# Designing a minibinder against the Actinoplanes DUF305 protein

A lone tryptophan marks the binding site on the DUF305 domain-containing protein from Actinoplanes. Around it lie helices rich in small and nonpolar residues, several charged side chains, and a loop carrying histidine, proline and methionine. Every structure here is a prediction, and every verdict on binding comes from scoring those predicted interfaces, not from measurement.

The target sequence, which may be one domain of the protein, is: MRLITVLTTVLLLTGCGGPAAPRPAPAPATTFGGTDRAWIEITLAMNEQVLPLLDAVPGHADGAAARDLAARVRVFTEAELPELRALHELAGLPAENPHMGMPMPGMVIDTELAAMTKLSGPGFDAAAIAKLDEVVAQAITLARGEQENGTDPRTRALAAEMLAARSA

The starting design, an 85-residue minibinder, is: DLFEKFDKYYEENEEIRPFTAKQEFEFIFLAGIKNKKIKKKQLKRFLKSLKELKKEAKKKGKSKELIELIEEMIKYVEKQLKKLN

Helix 2 of the binder makes most of the initial contacts. Its F25, I28 and F29 cover a patch that includes target W39, I42 and L142, and its R17 forms a salt bridge with target E41. Helix 1 lies against target G34 and N149. All mutations are in the binder, and each variant is built on and compared with the template, the best design so far.

## Helix 1 and the area around target G34 and E41

D7→N + F27→Y greatly underperforms in silico. In the template, D7 grazes target G33 and G34, and F27 grazes target T35. The mutations remove a negative charge and add a hydroxyl, but the variant has no reliable docked position in which to examine them. Such light contacts do not explain so large a loss.

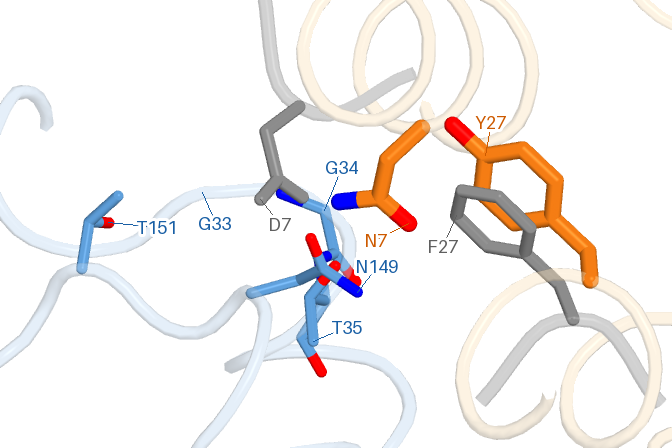
D7→N + F27→Y overlaid on the template pose near target G33, G34 and T35, with old side chains in gray, new ones in orange and target residues in blue. Each close-up shows one of several predicted models, with close polar atoms joined by dashes; the text counts only contacts that most of the models share.

With R17→V + F27→Y, predicted affinity decreases sharply, and again the model cannot place the binder with confidence. Valine is short and uncharged, so it cannot replace the salt bridge from R17 to target E41. That is a plausible cause, although F27→Y appears in both variants so far and may contribute.

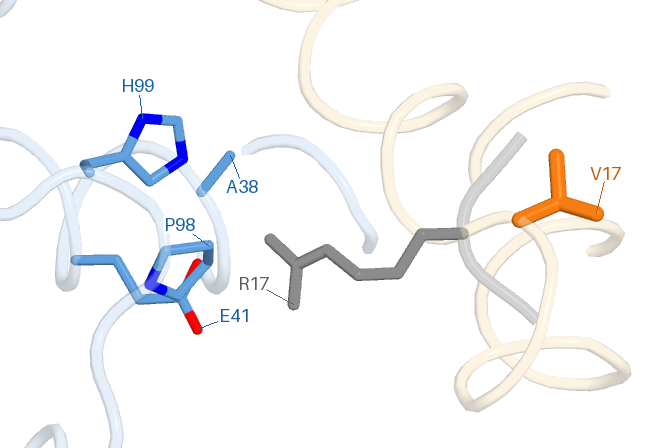
R17→V overlaid on the template pose, with target A38, E41, P98 and H99.

Y10→E + R17→K is expected to be a much weaker binder. Lysine keeps the positive charge that faces target E41, but has less reach than arginine and offers fewer hydrogen bonds. Glutamate replaces the ring that rests on target G34 with a charge. No dependable pose emerges, and either mutation could be responsible.

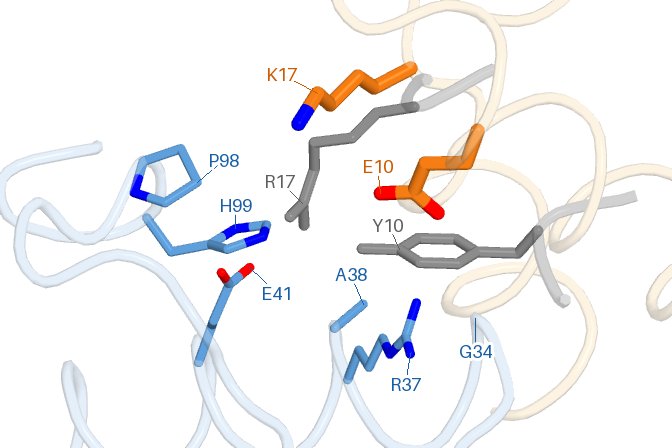
Y10→E + R17→K overlaid on the template pose beside target G34, R37, A38 and E41.

Predicted binding is far weaker for D7→Y + K22→E. Tyrosine adds bulk where the binder only just meets target G33 and G34. K22 lies against target M104, presumably through its hydrocarbon stem, and glutamate shortens that stem and reverses the charge. The placement of this variant is uncertain, so crowding and lost packing remain guesses.

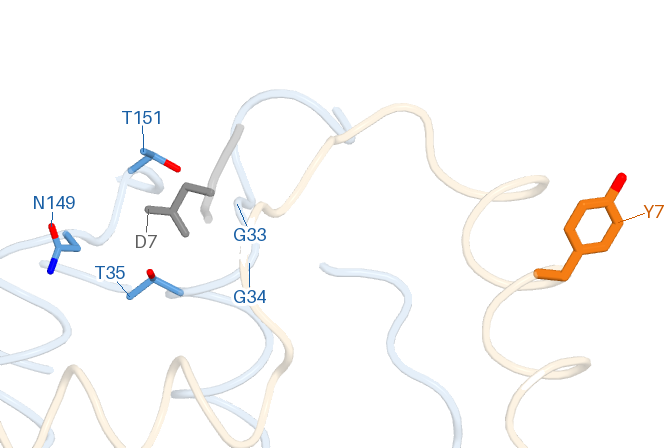
D7→Y overlaid on the template pose, with target G33, G34 and T35.

E11→L + R17→E also underperforms in silico by a wide margin and yields no trustworthy pose. E11 has no lasting contact with the target, whereas glutamate at 17 would turn the attraction to target E41 into repulsion. Valine, lysine and glutamate at 17 all accompany large losses. This suggests that arginine suits the position, though none of them is tested alone.

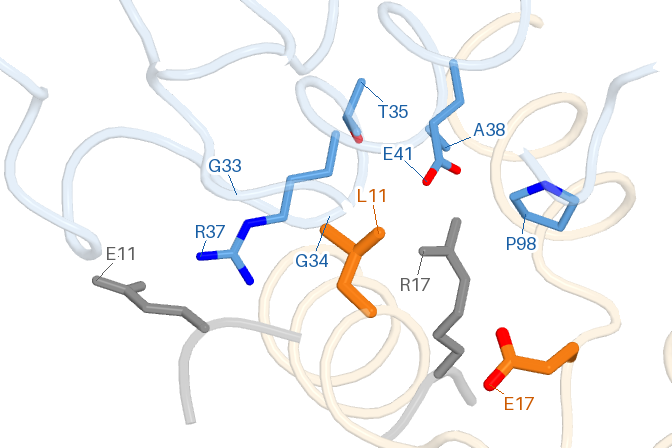
E11→L + R17→E overlaid on the template pose near target G34, R37, E41 and P98.

## The central patch and its borders

E24→Q + F25→Y outperforms the template in silico. E24 packs against target A38 and H99 and hydrogen bonds to the histidine, but it also sits close to the like charge of target E41. Q24 removes that charge and only brushes target A38, I42 and H99. Y25 keeps the phenylalanine's contacts with target I42, M104 and L142, adds packing on P105, and forms hydrogen bonds to the P105 backbone and to Q138.

Tyrosine seems well matched to a nonpolar pocket with polar partners at its rim, and relief of repulsion at 24 may help too. The binder also shifts its pose, so the gain cannot be assigned to one mutation. Both are carried forward in the new template.

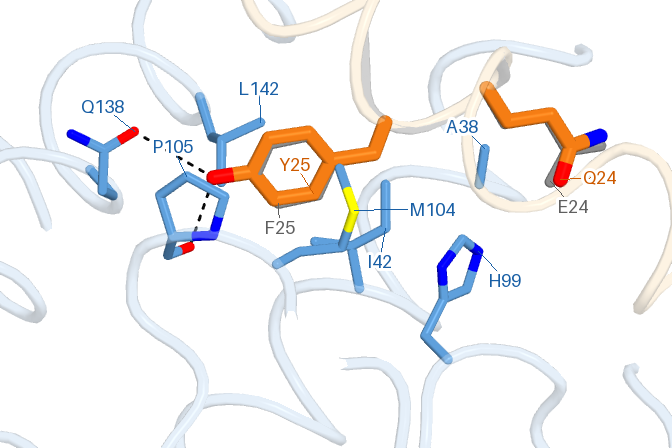
E24→Q + F25→Y among target A38, I42, H99, M104, P105, Q138 and L142.

For Y10→D + K36→Q, predicted affinity decreases steeply. In this template Y10 only skims target A38 and E41, and D10 makes no steady contact. Position 36, in helix 3, has none as either lysine or glutamine. The pose moves, binder A21 loses its packing on target M102, and Q24 gains a hydrogen bond to target H99. Both mutations make the binder more negative, but the contacts do not reveal which one matters.

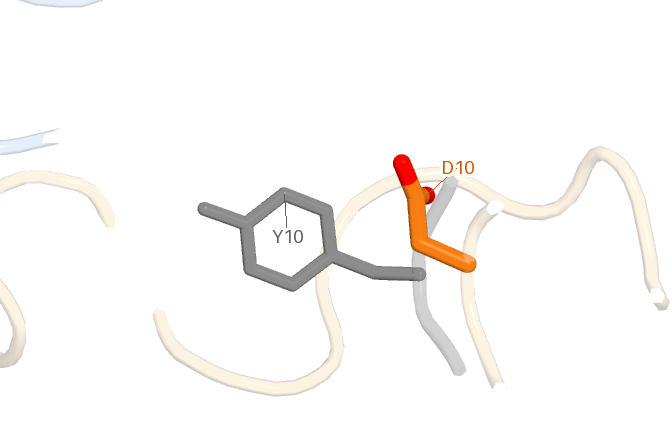
Y10→D with the old binder overlaid on the new pose, and no target residue near enough to be drawn.

F29→Q + A31→M leaves predicted binding about unchanged. Glutamine gives up the ring's packing on target Q138, T141 and L142 for a hydrogen bond to Q138. The longer M31 settles on target G145, which alanine hardly reaches. Elsewhere, binder P18 meets target P98, and Q24 hydrogen bonds to target H99. These gains may offset the lost ring, and the template stays as it is.

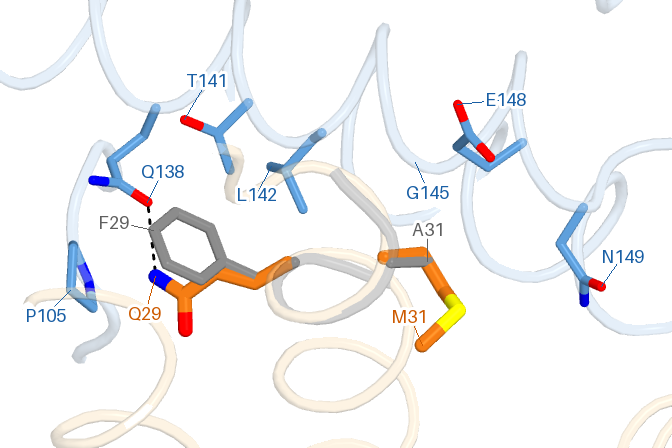
F29→Q + A31→M beside target Q138, T141, L142, G145 and E148.

## The helix 1 face

D7→L + K36→R performs about as well as the template in silico and is not adopted. L7 rests on target G34 just as D7 does, so this contact appears not to need a charge in the current pose. R36 keeps the positive charge of lysine and likewise has no steady contact with the target.

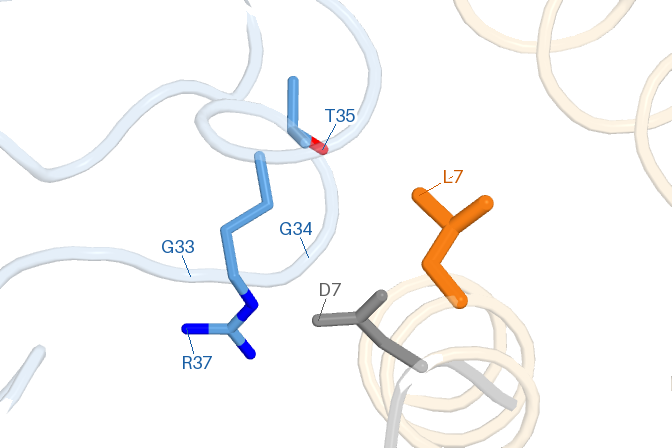
D7→L next to target G33, G34, T35 and R37.

Predicted affinity increases with Y9→F + Y10→D. Neither new side chain holds a contact with the target, and the light touch of Y10 on target A38 and E41 disappears. The pose shifts, however. In the new arrangement, binder F3 lies across target G34, T35 and A38, while E4 and D7 form salt bridges with target R37.

Removing the ring at 10 may let helix 1 seat differently, but that cannot be the whole story, since Y10→D accompanies a large loss when paired with K36→Q. The partner mutation evidently matters. This variant becomes the template, which now carries F9, D10, Q24 and Y25.

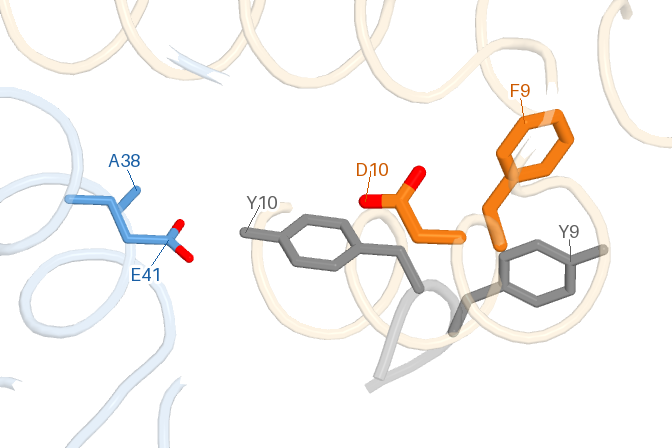
Y9→F + Y10→D with target A38 and E41.

## The target L142 side and the binder's outer helices

F29→Q + N85→Q is expected to bind far more weakly. Q29 again trades packing on target Q138, T141 and L142 for a hydrogen bond to Q138, while the terminal residue 85 makes no steady contact in either form. Binder Y25, I28 and A31 pick up contacts with target Q138, I42 and E148, respectively. However, R17 leaves target P98, Q24 leaves target A38, and I28 leaves target G145.

The earlier, neutral result with Q29 includes M31 and uses a different template. One reading is that losing the ring is costly unless other packing compensates.

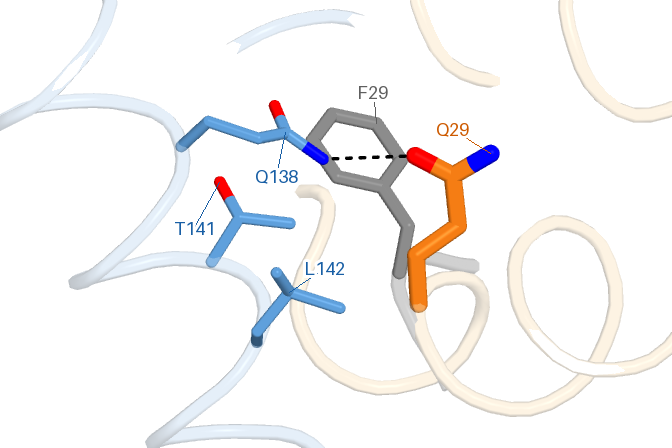
F29→Q facing target Q138, T141 and L142.

K36→Q + M73→F strongly underperforms in silico. Neither position, in helices 3 and 4, holds a contact with the target before or after mutation. Binder R17 loses its packing on target P98, and Q24 gains the hydrogen bond to target H99. These small changes hardly account for the drop, which may arise indirectly through the binder's charge or internal packing.

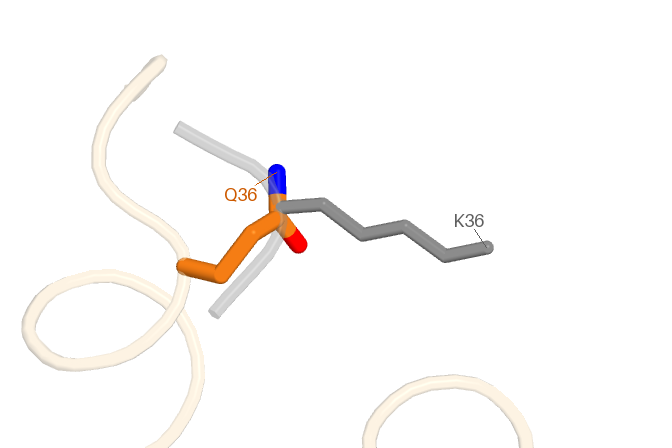
K36→Q, with no target residue close enough to appear.

## The surface around target T35 and R37

With F3→M + Q80→K, predicted affinity holds roughly steady, and the template is retained. M3 keeps the contacts with target G34 and T35 but not the one with A38. A flexible nonpolar chain seems able to cover enough of this shallow surface. Position 80 has no lasting target contact as glutamine or lysine.

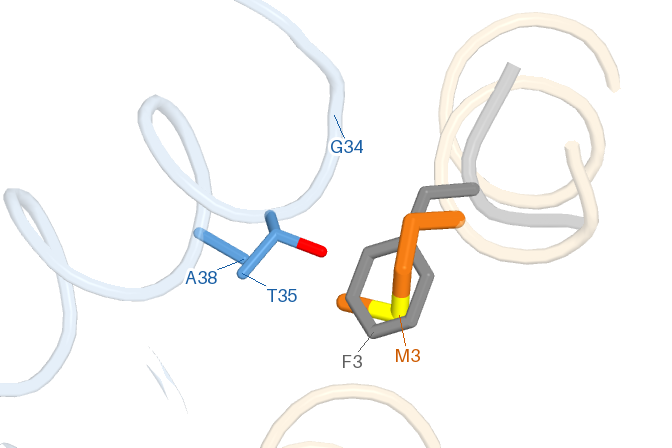
F3→M against target G34, T35 and A38.

Predicted binding is much weaker for D7→F + K36→Q. F7 gives up the salt bridge with target R37 and lies on target G34 and T35 instead. The pose shifts and binder F3 loses its hold on G34, T35 and A38, as though the rings compete for one surface.

K36→Q clouds this reading, because all three variants containing it fare badly even though residue 36 has no steady target contact. The hydrogen bond from Q24 to target H99 appears in all three, and so is no sign of improvement by itself.

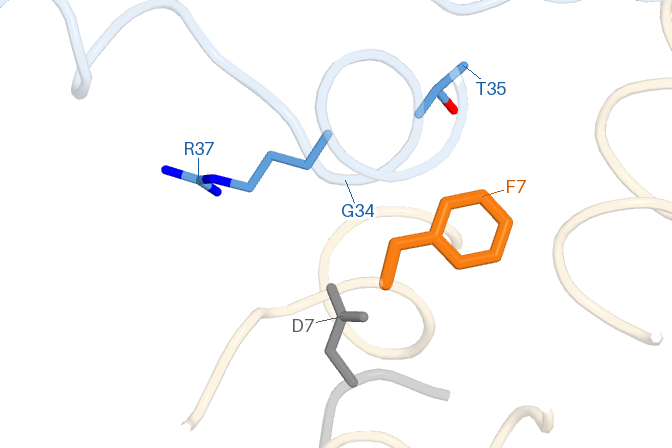
D7→F near target G34, T35 and R37.

I28→R + I33→R brings a large decrease in predicted affinity, with no confidently placed complex. I28 sits in the middle of the interface against target T35, A38, W39, L142 and G145, whereas I33 only grazes target T141. Forcing a long, charged side chain into the mostly nonpolar pocket at 28 is the likelier cause, though the mutations are not separated.

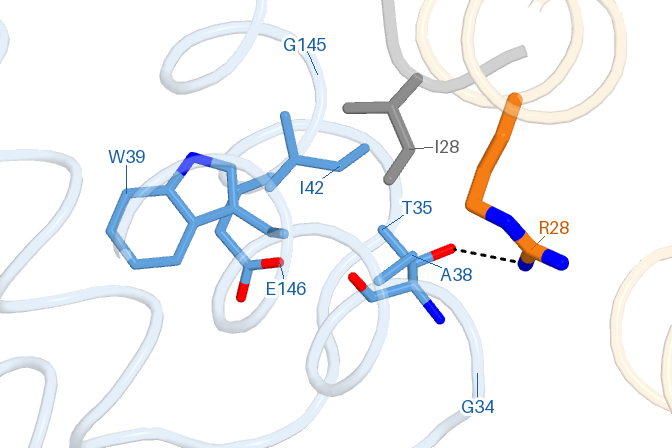
I28→R among target T35, A38, W39, I42, G145 and E146.

F3→I + D7→E is expected to be a far weaker binder, and its pose is unresolved. Branched isoleucine may cover target G34, T35 and A38 less well than phenylalanine or methionine. Glutamate keeps the charge that pairs with target R37, but its extra length could alter the geometry. Even these conservative changes are poorly tolerated together.

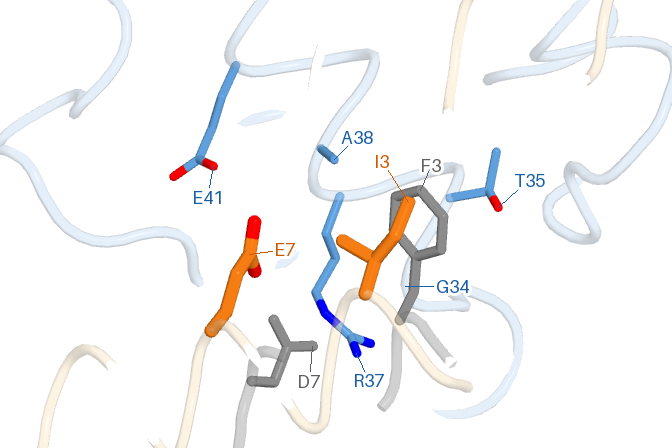
F3→I + D7→E overlaid on the template pose, with target G34, T35, R37 and A38.

## The overall interface

The best design carries Y9→F + Y10→D + E24→Q + F25→Y. It far outperforms the starting design in silico, and its interface is predicted with confidence.

Its sequence is: DLFEKFDKFDEENEEIRPFTAKQQYEFIFLAGIKNKKIKKKQLKRFLKSLKELKKEAKKKGKSKELIELIEEMIKYVEKQLKKLN

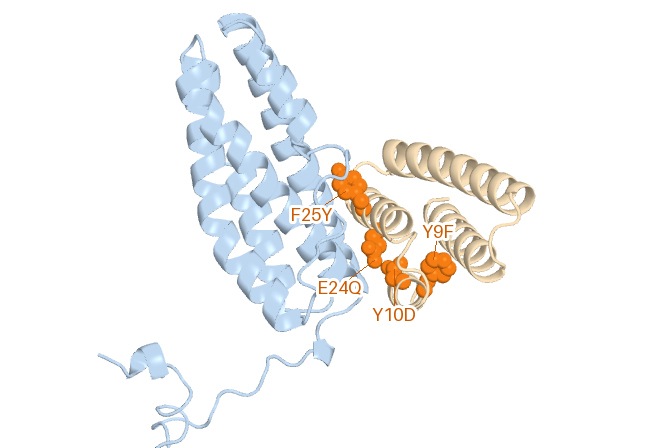
The whole final complex, with the target in pale blue, the binder in pale orange and side chains that differ from the start as orange spheres.

The predictions favor a nonpolar center on binder helix 2. An aliphatic I28 fits against target W39 and L142, and an aromatic F29 covers target T141 and L142. Y25 packs between target I42, M104 and L142 while hydrogen bonding to Q138 and the P105 backbone. It works alongside a neutral Q24 near target E41, with binder A21 and K22 resting on the target's methionine-bearing loop.

At the edges, the models favor complementary charges, with R17 facing target E41 and with E4 and D7 facing target R37. Binder position 3 takes phenylalanine or methionine over target G34 and T35. F9 and D10 are favored as a pair, despite making no steady contact.

The changes to avoid, all inferred from paired mutations, are a charge at 28, replacement of R17, an aromatic ring at 7, glutamine at 36, and loss of the ring at 29 without compensating packing.